Client: The target is a transcriptional regulator from Cytophagales, possibly a single domain of it: MKIEEALKTNKFKSDQHKAMINIMFTASWLRNKVVGKLKCYGISQEQYNVLRILRGSYPTPLCAKDITDRMIDKNSNTTRIMDKLIVKKYINKWRGEVDRREVNISITDSGLDLLKEIDEIEAINKPNYLNLSDTESVLLSTLLDKLREEKRD

The starting design is an 84-residue minibinder: KLKEVLEYVDDQIDNRFKDPPEELREALMEYFEQQYKYKQGQDKKKFEKAKKKLEKLLKKYPKFEMNFMMLKFDFMFYLKDLNQ

A model of the two together, with the target as the first chain:
Amino acid sequence: MKIEEALKTNKFKSDQHKAMINIMFTASWLRNKVVGKLKCYGISQEQYNVLRILRGSYPTPLCAKDITDRMIDKNSNTTRIMDKLIVKKYINKWRGEVDRREVNISITDSGLDLLKEIDEIEAINKPNYLNLSDTESVLLSTLLDKLREEKRD
Amino acid sequence: KLKEVLEYVDDQIDNRFKDPPEELREALMEYFEQQYKYKQGQDKKKFEKAKKKLEKLLKKYPKFEMNFMMLKFDFMFYLKDLNQ
Repeated sequence: MKIEEALKTNKFKSDQHKAMINIMFTASWLRNKVVGKLKCYGISQEQYNVLRILRGSYPTPLCAKDITDRMIDKNSNTTRIMDKLIVKKYINKWRGEVDRREVNISITDSGLDLLKEIDEIEAINKPNYLNLSDTESVLLSTLLDKLREEKRD
Repeated sequence: KLKEVLEYVDDQIDNRFKDPPEELREALMEYFEQQYKYKQGQDKKKFEKAKKKLEKLLKKYPKFEMNFMMLKFDFMFYLKDLNQ
């Protein structure tokens, strides 16, 4: 489905604007392939992302800033995301012993078990969803990396 | 199903918007409520009004524009699944 058809519009400011919107739409489309699985576990995509970040550092705890810095969207409400995960007992939060202003966060065994269940479903549904050749995929990755580069001037 | 939709939107705003101004939060909730109602057969007047109000607020608070765009796309997919 072409982006014009999906959004029921052909009024874009430029080809660059159209590409930006198409990237955002495609990211949501990819997320939706996972969201159906996440519904079964009662967590959001953002909560899932926090759990994955903490698993990546396991057994070393992270502070709230570490988690926020690793989130793609820094405007995400990381504090509210973590509060919901604490209620669900998927993460622990405690103060540092040396600097009592430090907040330490780690994933629980229950959170690790949840991620293991989700990973098993992901392995079954491993992406062969791309209607792109290997060459096209390399080009797309290159263009996406270029898009995020800051201009020197 | 309206209650379920509003709970979904409320949760998504909580997860994706860091400390949004209350006026923006209210406009977001109204936008998605009216979009759902319009898709259910309500005429478009209330949705267009809600859309214009939200667009004005997003210009005032531009750091939330991308969060809104992503939620708008996710909501479109959410509604598709809801009609299963």

Where do they meet?

Consultant: The binder's helix 4 lies against the target's helical residues M24, F25, S28 and W29. Its helix 1 and the following loop reach the target's loop at N75 and N77, and the nearby R80 and K84. All structures here, and all judgments of whether an edit helps, hurts or leaves binding alone, are computed rather than measured.

Client: What does N15→A do in the binder's helix 1?

Consultant: The mutant is predicted to bind much better and becomes the parent sequence. The asparagine touched the target's I81 and hydrogen bonded to K84 and the N77 backbone. Alanine instead sits against the target's E46, its backbone bonding to S76. The binder's E4, Y8 and D10 also gain contacts with the target's K39, V35 and R80, respectively, so the smaller side chain probably lets the helix settle differently.

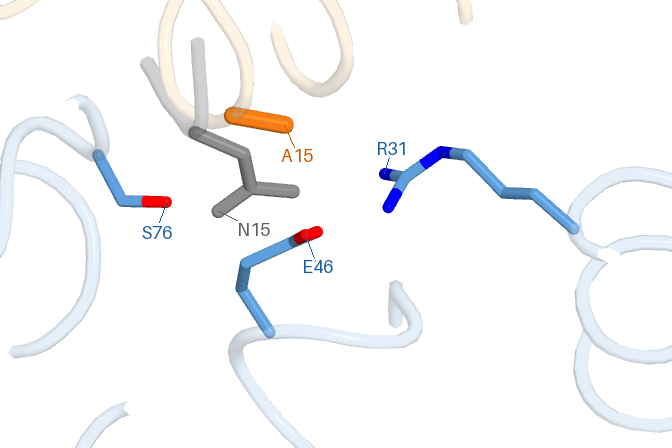
N15→A near the target's R31, E46 and S76, with the old binder laid onto the new pose, the old side chain gray, the new one orange and target residues blue. Here and below, any dashes link polar atoms that lie close in one sampled model; the text counts only contacts that most of the models share.

Client: And D81→G, in helix 4?

Consultant: Predicted affinity is much lower. The aspartate hydrogen bonds to the target's N32, while glycine makes no lasting contact. Glycine also tends to loosen helices, which may add to the cost.

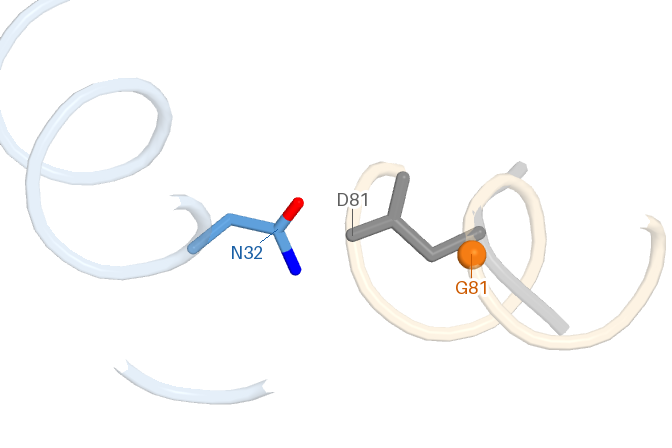
D81→G beside the target's N32.

Client: What about D10→Y + K18→Y?

Consultant: That pair is predicted to diminish binding sharply. In helix 1, D10 forms salt bridges with the target's R80 and K84, while K18, in the loop, rests on the target's N75 and bonds backbone to backbone with it. Neither tyrosine keeps a steady contact, and the binder shifts position. This mutant alone cannot divide the blame.

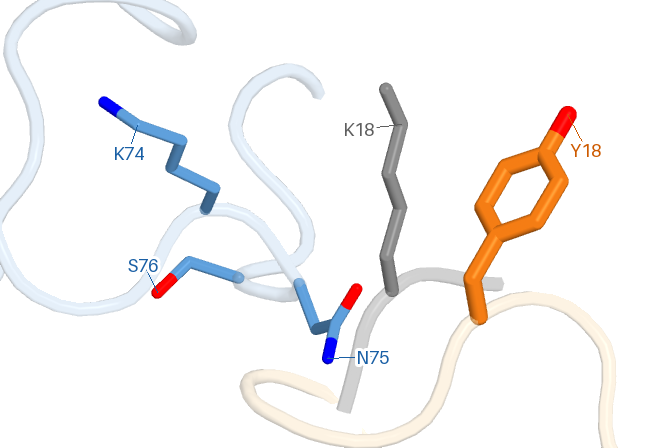
K18→Y near the target's K74, N75 and S76.

Client: How does D11→L fare in helix 1?

Consultant: It is predicted to bind worse. Leucine still touches the target's S44, but cannot reproduce the aspartate's hydrogen bond to Q47 or salt bridge with K84. This polar spot seems to need more than packing.

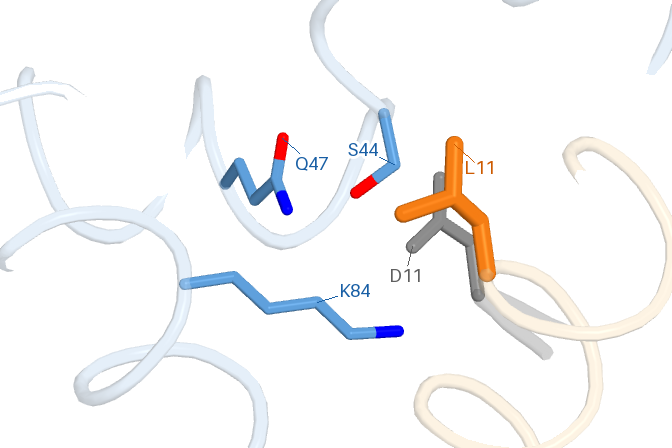
D11→L with the target's S44, Q47 and K84.

Client: And D74→H, in helix 4?

Consultant: Predicted affinity is far lower. The aspartate hydrogen bonds to the target's S28 through both side chain and backbone. A bulkier ring may not fit there, but the model cannot place this mutant reliably, so its contacts are unknown.

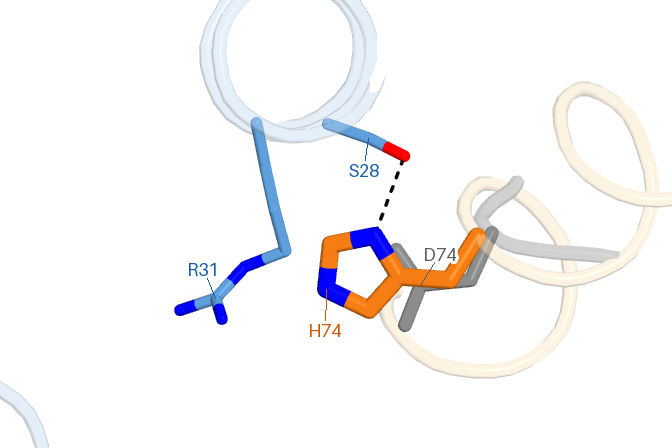
D74→H near the target's S28 and R31.

Client: What happens with Q12→E + M70→Q?

Consultant: Together they are predicted to boost binding, and both enter the parent sequence. In helix 1, E12 turns a hydrogen bond with the target's R31 into a salt bridge, though it lies near the like-charged E46. In helix 4, Q70 keeps methionine's contact with the target's M24 and adds hydrogen bonds to that residue's backbone and to S28. Either edit, or both, could account for the gain.

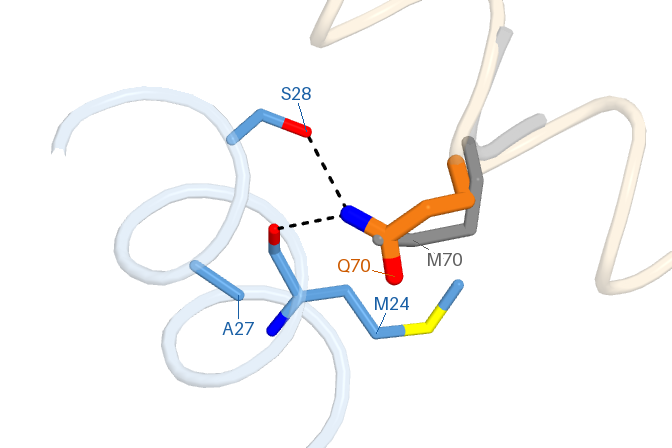
M70→Q with the target's M24, A27 and S28.

Client: What does A15→N do in this background?

Consultant: Restoring asparagine is predicted to diminish binding greatly. It contacts the target's E46 and S76 as alanine does, but the binder's E4 and Y8 lose hold of the target's K39 and V35. The larger side chain probably disturbs how the rest of helix 1 sits.

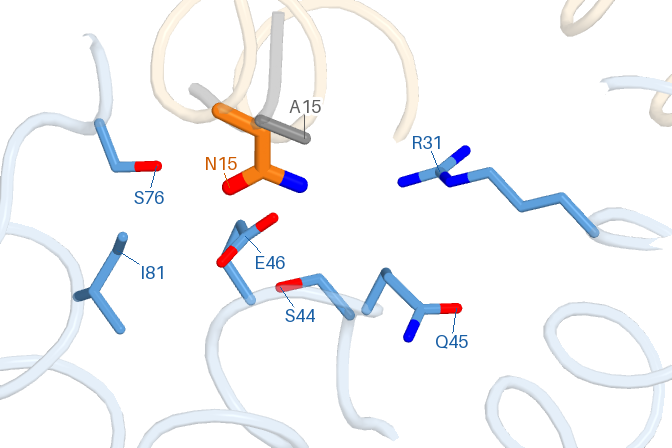
A15→N among the target's R31, S44, E46, S76 and I81.

Client: And K18→N, in the loop?

Consultant: Predicted affinity is about the same, so the parent sequence stays. Asparagine preserves the backbone bond and packing with the target's N75, and also touches S76. Lysine's charge appears dispensable.

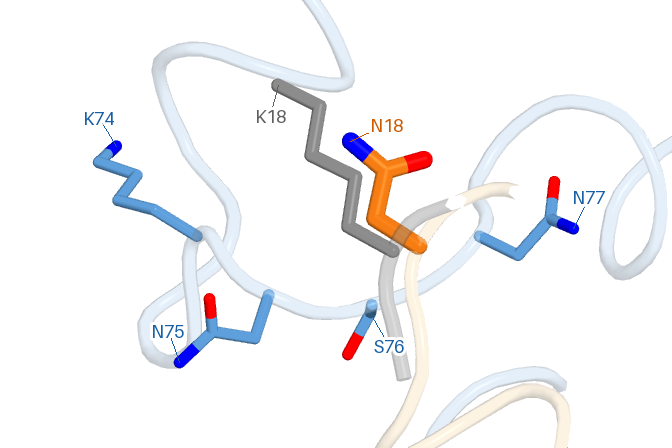
K18→N beside the target's K74, N75, S76 and N77.

Client: How about A15→D?

Consultant: This mutant is predicted to bind much worse. Aspartate adds a salt bridge with the target's R31 and hydrogen bonds to S44 and the backbone of Q45 and E46. Yet, as with asparagine, the binder's E4 loses the target's K39 and Y8 leaves V35. Small size seems to matter more here than extra local bonds, and burying a charge beside the target's E46 may also be costly.

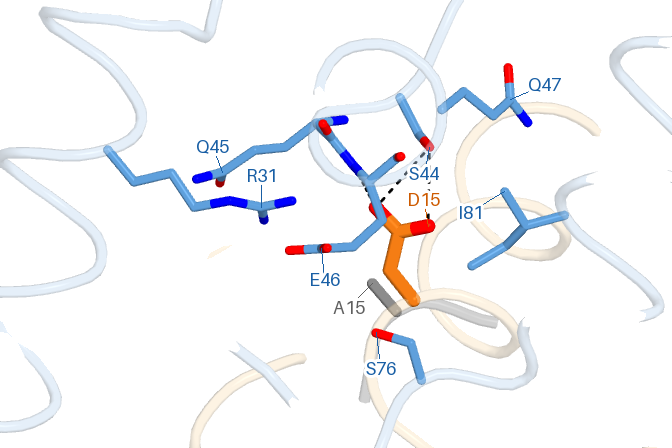
A15→D among the target's R31, S44, Q45, E46 and S76.

Client: What does R16→H do in helix 1?

Consultant: Predicted affinity is higher, and the edit joins the parent sequence. Arginine put a positive charge close to the target's R31. Histidine, mostly neutral, only grazes the target's R31, D73 and N75, and the binder's D74 regains a salt bridge with R31. Relief of repulsion is the likely explanation.

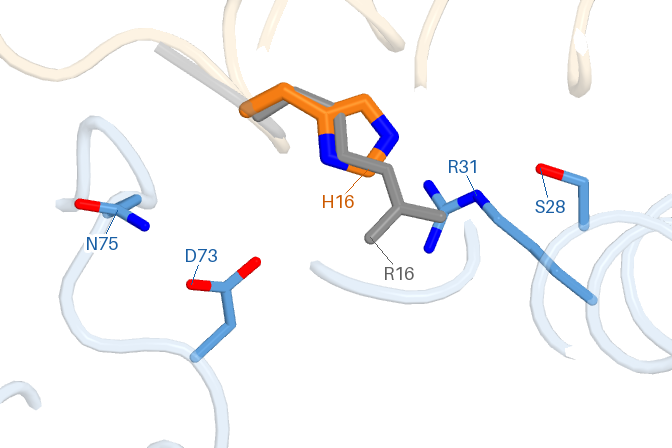
R16→H near the target's S28, R31, D73 and N75.

Client: And F77→N, in helix 4?

Consultant: The edit is predicted to diminish binding. Phenylalanine lies against the target's F25, S28, W29 and N32. Asparagine reaches the same residues and adds hydrogen bonds, but a small amide is probably a poor substitute for a ring on this aromatic patch. The binder's Q70 also loses its packing on the target's M24 and its bonds to S28.

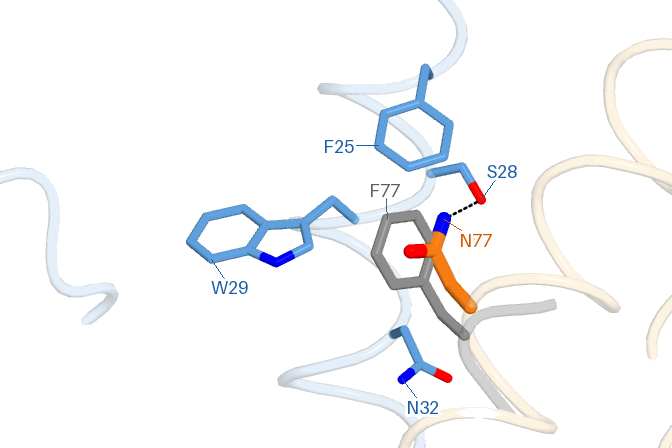
F77→N against the target's F25, S28, W29 and N32.

Client: What about K63→Q + F64→W, also in helix 4?

Consultant: The mutant is predicted to bind about as well as the parent sequence, and neither edit is kept. These positions make no persistent contact with the target before or after.

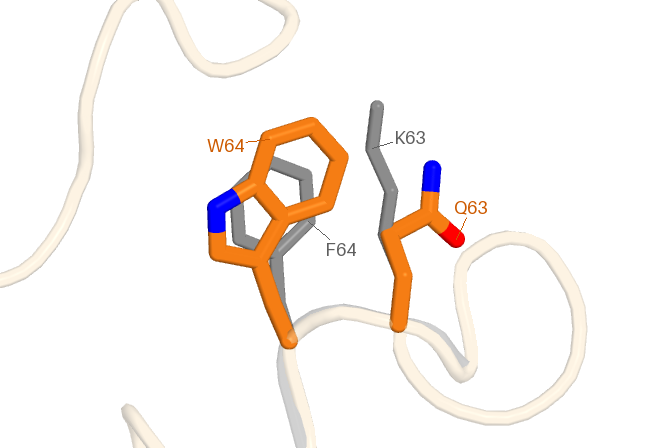
K63→Q + F64→W, with no target residue close enough to draw.

Client: And Q35→N, in helix 2?

Consultant: Predicted affinity is essentially unchanged, and glutamine stays. Neither amide engages the target, so shortening the side chain has little to disturb.

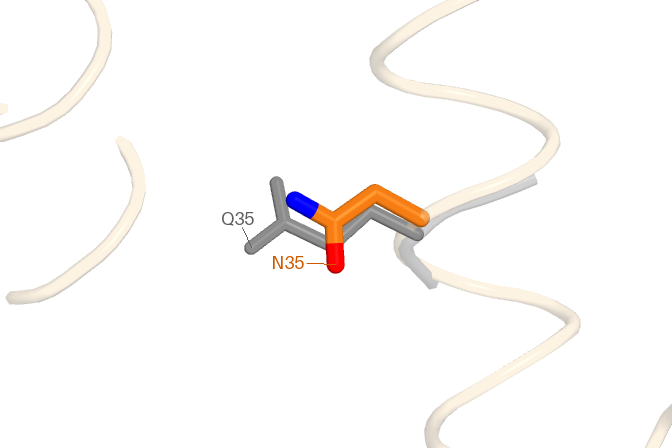
Q35→N, with no target residue within drawing range.

Client: How does D74→T fare?

Consultant: It is predicted to bind worse. Threonine keeps a side-chain hydrogen bond to the target's S28, but loses the backbone one and the salt bridge with R31. Taken with the histidine result, this suggests that a compact acid suits the position.

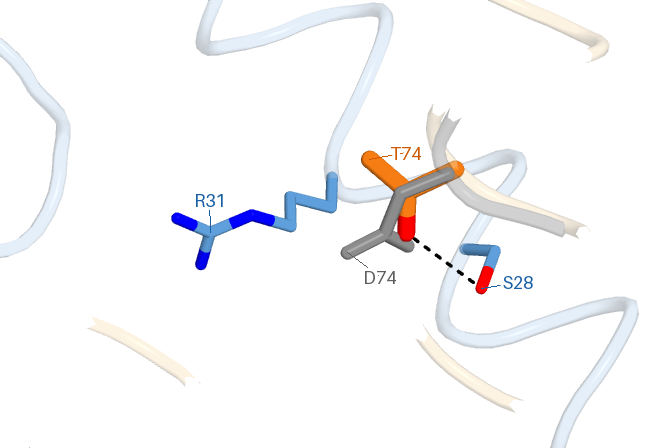
D74→T with the target's S28 and R31.

Client: What happens with D14→Q in helix 1?

Consultant: Predicted affinity is much lower. Glutamine retains the backbone bond with the target's N77, and it touches and hydrogen bonds to R80. The aspartate's salt bridges with R80 and K84 are gone, though, which points to charge as the missing ingredient.

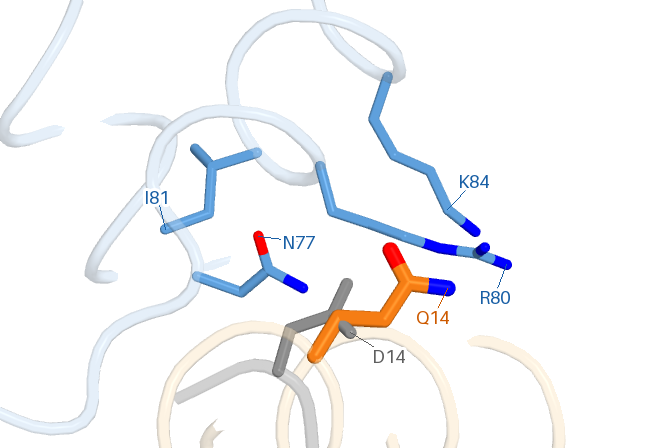
D14→Q near the target's N77, R80, I81 and K84.

Client: And K39→E, in the binder's helix 2?

Consultant: It is predicted to leave binding much as it is, and is not carried forward. Neither side chain has a stable target contact, which probably explains why reversing the charge matters so little.

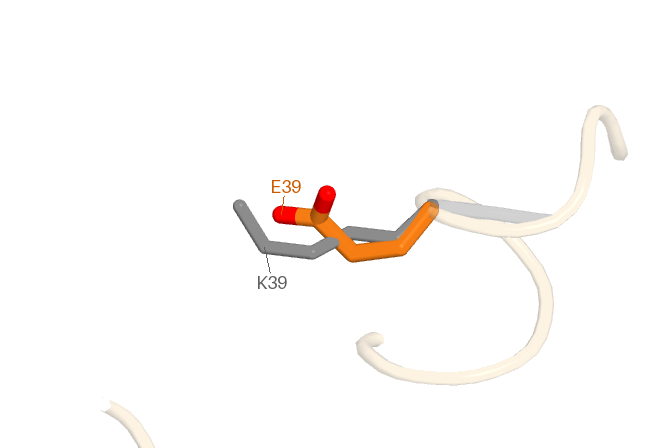
The binder's K39→E, with no target residue near enough to show.

Client: What about F17→M, in the loop?

Consultant: Predicted affinity holds roughly level, so phenylalanine remains. Both side chains only brush the target's N75 and N77, and the ring seems to add little there.

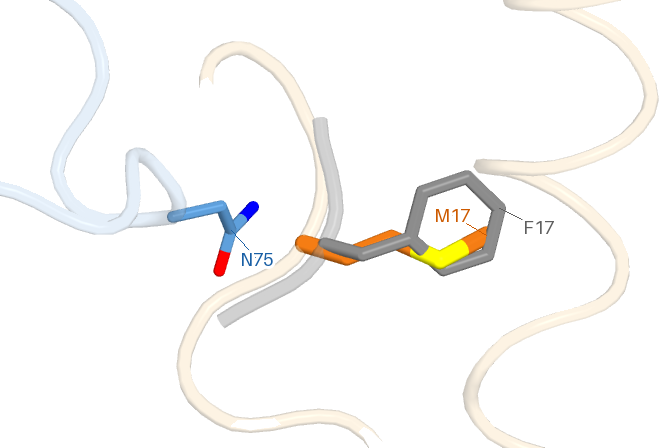
F17→M near the target's N75.

Client: And D10→N, in helix 1?

Consultant: This edit is predicted to diminish binding substantially. Asparagine has nearly the same shape as aspartate, but offers only a hydrogen bond to the target's R80 in place of salt bridges with R80 and K84. That argues for the negative charge itself, whose loss may also have hurt the double tyrosine mutant.

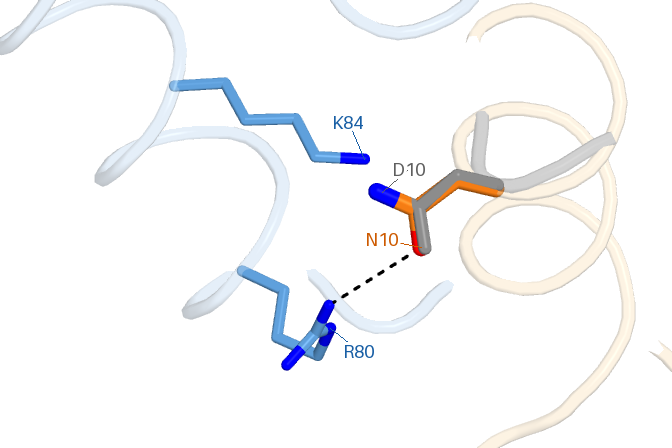
D10→N beside the target's R80 and K84.

Client: Which design comes out best overall?

Consultant: The one carrying Q12→E + N15→A + R16→H + M70→Q. It is predicted to bind much better than the starting design, and its interface is modelled with confidence.

Its sequence is: KLKEVLEYVDDEIDAHFKDPPEELREALMEYFEQQYKYKQGQDKKKFEKAKKKLEKLLKKYPKFEMNFMQLKFDFMFYLKDLNQ

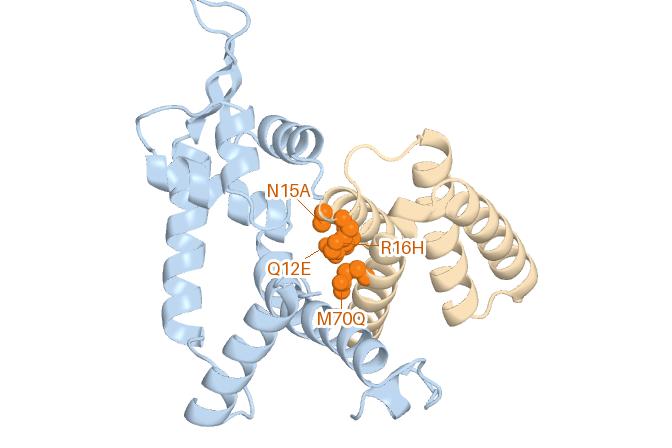
The whole final complex, with the target pale blue, the binder pale orange and the side chains that differ from the start as orange spheres.

Client: So what does this target want from a binder?

Consultant: On helix 1, the predictions favor aspartates at 10, 11 and 14, facing the target's positive R80 and K84 patch. Position 15 does best small, as alanine. Near the target's R31, they favor histidine over arginine at binder position 16. E12 also faces R31, though its benefit is only seen together with Q70.

On helix 4, they favor an aromatic ring at 77 against the target's F25 and W29, with the binder's untested F73 covering the adjoining hydrophobic surface. Polar groups border that patch: Q70 and D74 bond to the target's S28, and D81 to its N32.

The edits to avoid are those that neutralize the helix 1 aspartates, put asparagine or aspartate at 15, place a positive charge beside the target's R31, or give up D74, F77 or D81. Binder positions 17, 35, 39, 63 and 64 appear tolerant of the edits tried, and 18 accepts asparagine, which keeps its backbone bond to the target's N75.